The target is a Rap1a immunity protein domain-containing protein from Rhodospirillales, possibly a single domain of it. The site is a surface of helices and loops that mixes hydrophobic, polar and charged side chains, and the binder is a 119-residue nanobody, numbered sequentially along its chain. Nothing here was measured: the structures were modelled, and the effect of each substitution was judged from the predicted interface.

Target sequence: MRMRPWAFAIVLCAIGVPRVSNAALTQDSFVLRNAGDLVDLCSADQSDPLYTAATNFCHGFLVGVVRVLQEEESAHKARQMFCIPEPMPTRNEGIAKFVQWAKANPGQMNQQATDAVAAALAQEYPCPRSSRERNR

Starting nanobody: EVQLLESGGGLVQPGGSLRLSCAASGRNYTFLFQAWFRQAPGKERELVSEISVNGDIDYADSVKGRFTISRDNSKNTLYLQMNSLKPEDTAVYYCNARVARSLRLVSYWGQGTLVTVSS

In silico complex, binder last:
Amino acid sequence: MRMRPWAFAIVLCAIGVPRVSNAALTQDSFVLRNAGDLVDLCSADQSDPLYTAATNFCHGFLVGVVRVLQEEESAHKARQMFCIPEPMPTRNEGIAKFVQWAKANPGQMNQQATDAVAAALAQEYPCPRSSRERNR
Amino acid sequence: EVQLLESGGGLVQPGGSLRLSCAASGRNYTFLFQAWFRQAPGKERELVSEISVNGDIDYADSVKGRFTISRDNSKNTLYLQMNSLKPEDTAVYYCNARVARSLRLVSYWGQGTLVTVSS
Repeated sequence: MRMRPWAFAIVLCAIGVPRVSNAALTQDSFVLRNAGDLVDLCSADQSDPLYTAATNFCHGFLVGVVRVLQEEESAHKARQMFCIPEPMPTRNEGIAKFVQWAKANPGQMNQQATDAVAAALAQEYPCPRSSRERNR
Repeated sequence: EVQLLESGGGLVQPGGSLRLSCAASGRNYTFLFQAWFRQAPGKERELVSEISVNGDIDYADSVKGRFTISRDNSKNTLYLQMNSLKPEDTAVYYCNARVARSLRLVSYWGQGTLVTVSS
């Protein structure tokens, strides 16, 4: 009768975090070469020394794009791309939706940050049908 | 740059069917709106159907129940299934895609495909 030894493989998993981790923020992150740089700012780790600067920059950038798009739509009677709901999203809700959109759309990270924000707004904040019939 | 290429137009008898296709190529933009327009001789171009980035669909009243817009994002292709065709559906059909670029909606247009419904 052949006994099988119990090999307790002590799995010392070197739990390696995948090399795809958020890079620490630098001043260069604020140059905003593309949408990926904006996502890095918007998803800054709370322990990052630049967290407050990155989060405030992200929110200001998102609000700025919203305001410019709304003014351009009003001035030119253009097709509405997005509709802000009632009640209005909080700052943190707006940032979280953009970051979620970015994670679902990795192929868009090389676009200009303004173009990516507009695409995210259109997808996350659809207009009611009656609003969509105006100015086709 | 984005290029749109329509296909599937032709001559059909009243009550017949056609399926239009529009293949997109070039830069990988998020299309905020994809649409079919048509222009009959002597008339202004009109919207036939539109699908948004989040999948909301609209139809012109004249085509509701007869036409179906759809897309296959894996093939970057927009479709228009046209059933129960009428002579008044005779037009050049244009594919349209709109993207956000430089804080504006920018349109890309195909060359058009002719649909003739003869009675």

In the starting model, the nanobody's CDR1 lay against target Q108, Q111, M81 and A119, its CDR2 ran from target A122 to R132, and its CDR3 reached target V68, L69 and D115. Each trial was compared with the parent sequence, meaning the best design up to that point.

The first trial, E50Q/L103N, was strongly disfavored by the calculation. In the parent, binder E50 formed a salt bridge with target R79, and binder L103 packed against target V68, L69 and T114. The variant had no reliable binding mode. Losing a charge pair and placing an amide on a largely hydrophobic patch could each have contributed.

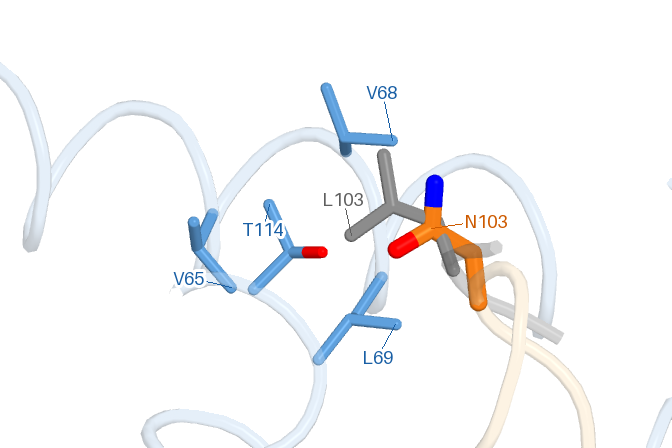
L103N beside target V65, V68, L69 and T114, with the old side chain in gray, the new one in orange and target residues in blue. Only one of the repeated predictions is pictured each time, with dashes for its possible hydrogen bonds; the text goes by what most predictions agree on, which may be fewer bonds.

L32V/A100D was predicted to destabilize the complex severely. Binder L32 had rested on target M81, A119 and A122, while binder A100 only grazed M81, D115 and A118. The model could not place this variant with confidence. Valine may have been too short, or the new aspartate may have been repelled by target D115.

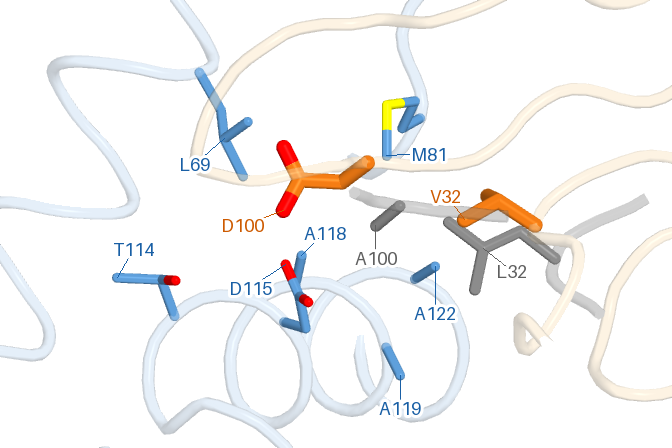
A100D and L32V with target M81, D115, A118, A119 and A122.

Y29F/R101G was expected to reduce affinity sharply. Binder Y29 had only brushed target Q108 and Q111, and binder R101 did the same to D115, so the contacts do little to explain why no dependable pose emerged. Glycine may have loosened CDR3.

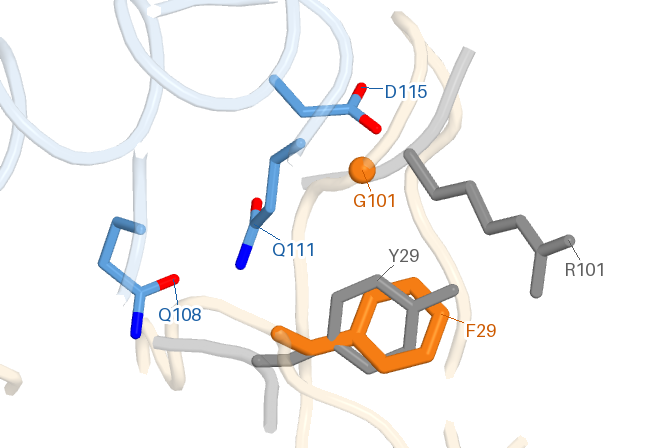
Y29F and R101G, laid onto the earlier design's pose, near target Q108, Q111 and D115.

With V53A/S102N, the modelled interface improved, and the variant became the parent sequence. Alanine at binder position 53 still packed on target A122 and Q123. Binder N102 kept the backbone hydrogen bond to target D115 and added a hydrogen bond to Q112, as suits an amide near a polar loop. Elsewhere, binder N28 gained a hydrogen bond to target Q108, while binder D58 lost its salt bridge to R129. Neither substitution can be credited alone.

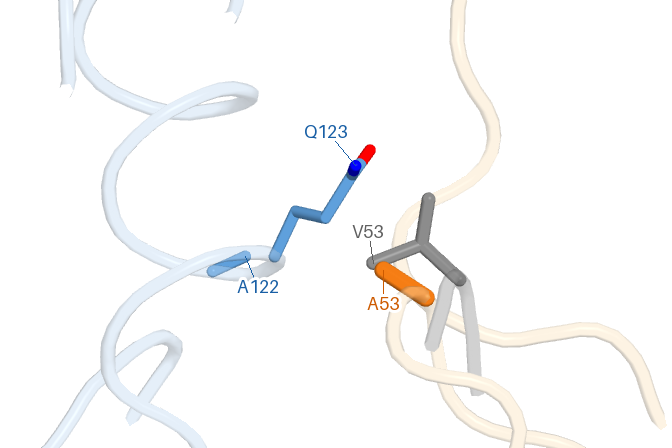
V53A against target A122 and Q123.

N54W/D56W was predicted to be harmful. Binder N54 had packed on target Q123 and P126, and binder D56 had scarcely reached P126. W54 now contacted target M81, P126 and C127, W56 lay on R129, and both made hydrogen bonds to the target's backbone. However, binder N28 lost its bonds to target Q108, and binder L32 left A119. The bulky rings may have gained contacts at CDR1's expense.

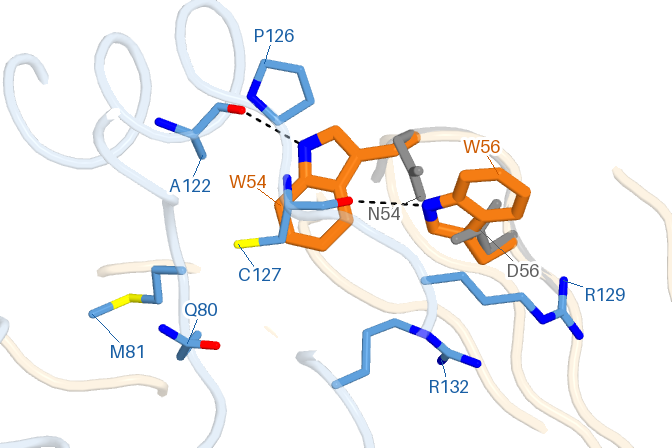
N54W and D56W, with the old binder laid onto the new pose, near target M81, A122, P126, C127 and R129.

R98Q was expected to enhance affinity and was carried forward. Binder R98 had placed a positive charge close to target R79, whereas glutamine formed a hydrogen bond with it. Binder E50 also gained a salt bridge to target R136, and binder D58 recovered its bridge to R129. The benefit of this single substitution most likely came from exchanging repulsion for a compatible polar contact.

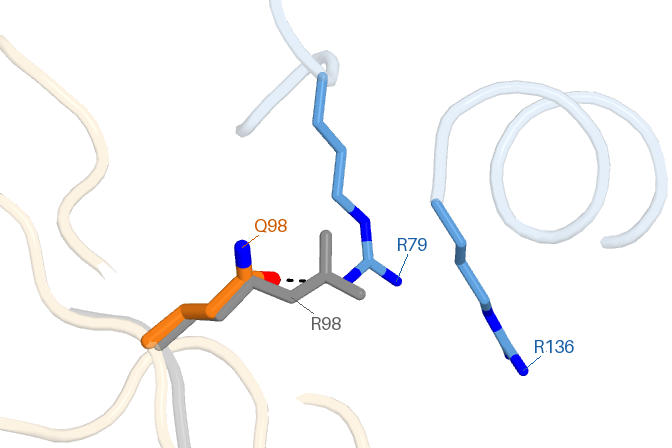
R98Q with target R79 and R136.

The calculation disfavored A53G. Alanine had packed against target A122 and Q123, but glycine made no lasting contact. Since valine had also packed there, the position seemed to need at least a methyl group, although extra loop flexibility could also have mattered.

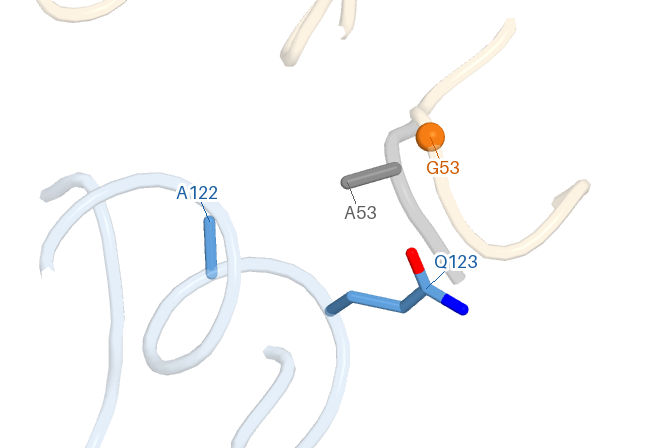
A53G beside target A122 and Q123.

N102R/L103I was predicted to be harmless but offered no gain, so the parent sequence stayed. Arginine at binder position 102 preserved the backbone hydrogen bond to target D115, which needs no particular side chain. Binder I103 remained on target V68 and L69 while trading T114 for E72, and binder D58 lost a salt bridge to R136. Retaining hydrophobic packing probably made the pair tolerable.

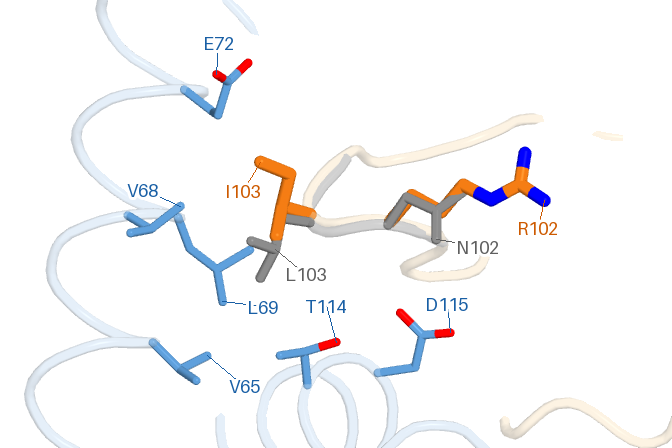
L103I and N102R with target V68, L69, E72, T114 and D115.

F33T/L103K was predicted to be very harmful. Binder F33 had packed against target R79, and binder L103 against V68, L69 and T114. No convincing complex was obtained. Threonine offers an arginine far less surface than an aromatic ring does, and lysine brings charge to a hydrophobic patch, so either could have been responsible.

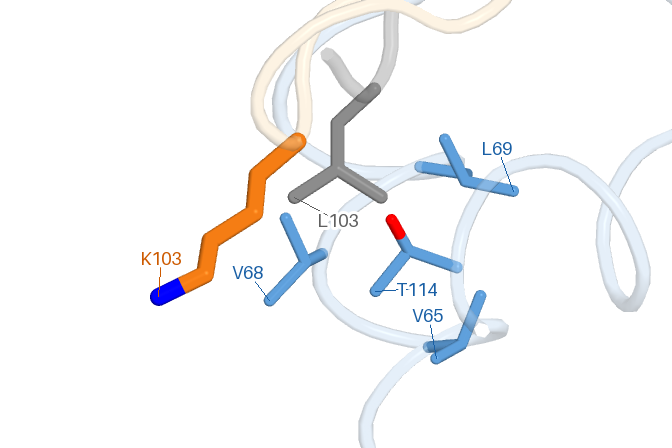
L103K near target V65, V68, L69 and T114.

F31P/D56L was predicted to stabilize the complex and became the new parent sequence. Binder position 31 made no persistent target contact with either residue, so any effect of proline was probably on loop shape. At binder position 56, a salt bridge with target R132 gave way to leucine packing on that arginine, whose long side chain offers nonpolar surface. Binder N28 gained packing on target Q111, while binder T30 lost its hydrogen bond to Q108 and its contact with A119. Binder D58 was also no longer close to the like-charged target E133. The gain belonged to the pair.

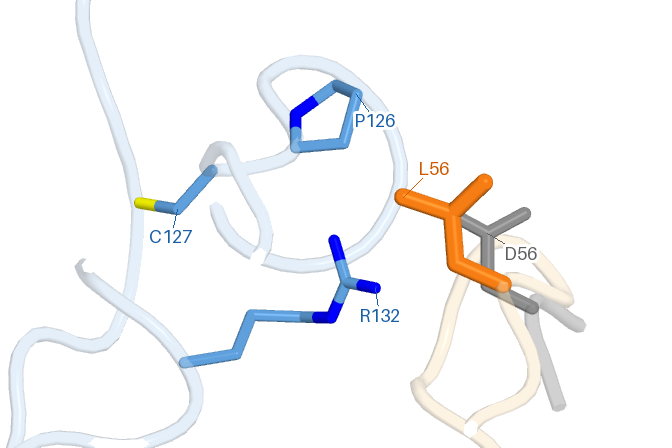
D56L with target P126, C127 and R132.

The modelled interface deteriorated greatly with L103D/L105F. Binder D103 formed a hydrogen bond to target T114 but abandoned V68 and L69. Binder L105 had packed on target R79 and M81, whereas phenylalanine left R79 and spread over L69, E73, M81, F82 and A118. The pose shifted, and binder N28 and T30 lost packing on target Q111 and Q108. The ring's broader contacts apparently could not offset these losses.

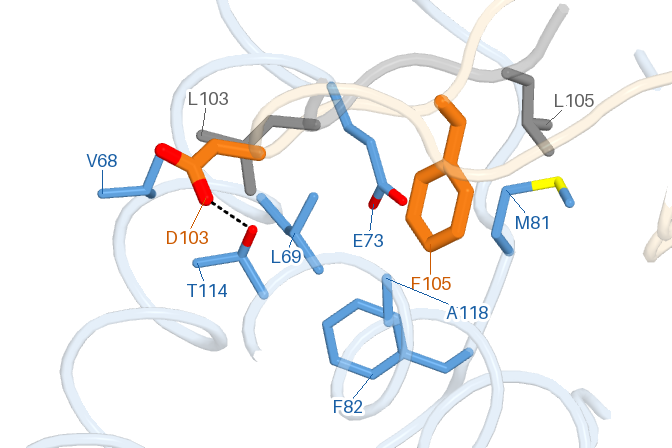
L103D and L105F among target V68, L69, E73, M81, F82, T114 and A118.

L32P/N54H left predicted affinity about the same and was not retained. Proline at binder position 32 kept target A122 but lost M81 and A119. Binder H54 stayed on target P126 and formed a hydrogen bond to the backbone of Q123. New packing of binder A100 on target M81 and binder L103 on V65 may have compensated for the missing leucine.

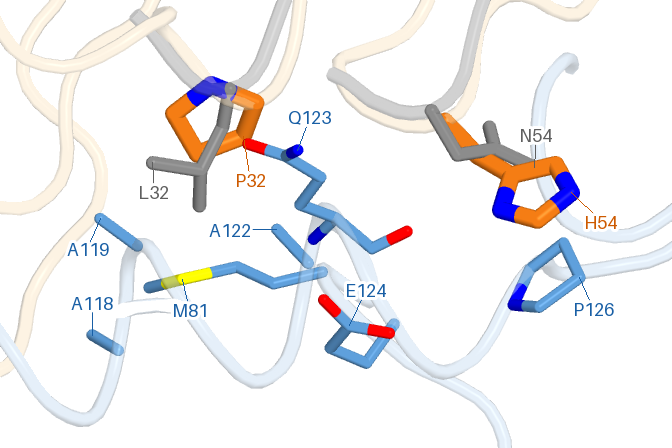
N54H and L32P with target M81, A119, A122, Q123 and P126.

D58E was expected to reduce affinity by a large margin. Binder D58 had formed salt bridges with target R129, R132 and R136, but glutamate instead made a hydrogen bond to the backbone of S130. Binder L47 and E50 also lost hold of target R136. Because the charge was unchanged, the extra methylene probably put the carboxylate out of register with the arginines.

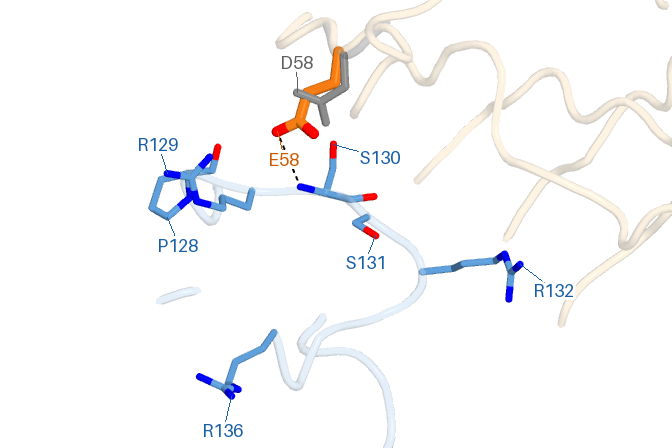
D58E with target R129, S130, R132 and R136.

The calculation strongly disfavored R104E/L105F. Binder R104, which had formed a salt bridge with target E72 in the starting design, touched it only lightly in this parent. Glutamate put a like charge beside it. Binder F105 again left target R79, packing on L69, E73 and M81, and binder L56 lost contact with R132. Repulsion and added bulk were both plausible causes, and phenylalanine was never tested alone.

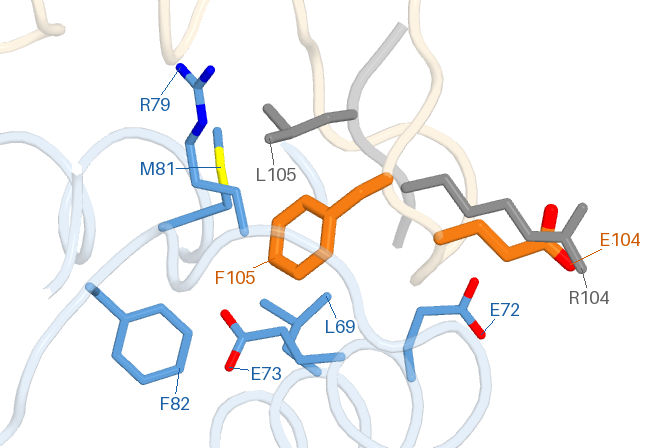
L105F and R104E with target L69, E72, E73, R79 and M81.

L56I/L103I was predicted to destabilize the complex markedly. Binder I56 packed on target R129 instead of R132, and binder I103 again traded T114 for E72. Binder D58 lost its salt bridge to target R136, and binder E50 lost its packing there. The earlier tolerance of L103I casts suspicion on the branched isoleucine at position 56, but that trial had a different parent and a different accompanying substitution.

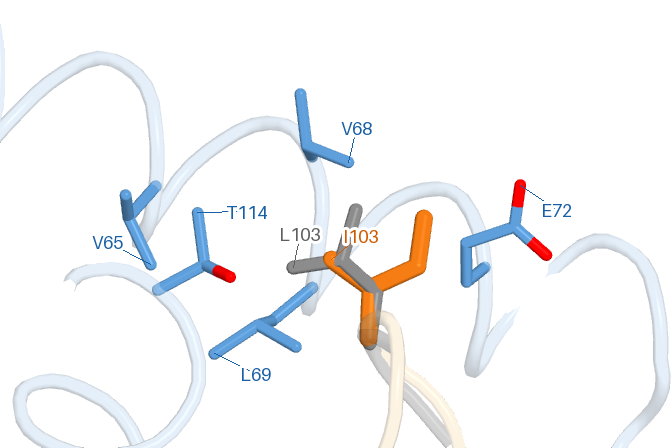
L103I near target V65, V68, L69, E72 and T114.

The best design overall carried F31P/V53A/D56L/R98Q/S102N. The calculation favored it far above the starting nanobody, and its interface was predicted with confidence.

Final nanobody: EVQLLESGGGLVQPGGSLRLSCAASGRNYTPLFQAWFRQAPGKERELVSEISANGLIDYADSVKGRFTISRDNSKNTLYLQMNSLKPEDTAVYYCNAQVARNLRLVSYWGQGTLVTVSS

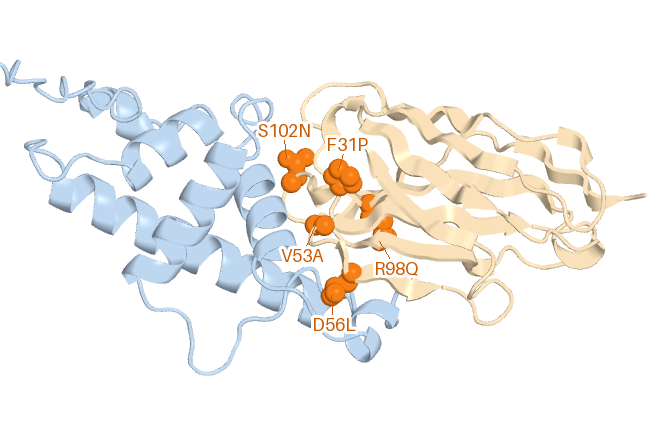
The final complex, with the target in pale blue, the binder in pale orange and side chains that differ from the start as orange spheres.

The predictions favor a binder that meets this target's arginines with well-placed acids: aspartate at binder position 58 for R129, R132 and R136, and glutamate at 50 for R79 and R136. Beside target R79, they favor neutral glutamine over arginine at binder position 98. The clearest things to avoid are that positive charge, a longer acid at 58, and glycine at 53, where alanine packs on target A122 and Q123.

The remaining preferences rest on paired substitutions and are less certain. The favored design has an aliphatic side chain at binder position 103 for target V68 and L69, leucine at 105 and phenylalanine at 33 around target R79, and leucine at 56 on R132. Binder L32 covers target M81, A119 and A122, though proline was tolerated alongside H54. Binder N102 supplies hydrogen bonds to target Q112 and D115, and binder residues 28 to 30 hold Q108 and Q111. Variants with polar or charged residues at 103, acids at 100 or 104, phenylalanine at 105, or tryptophans at 54 and 56 were all disfavored by the calculation.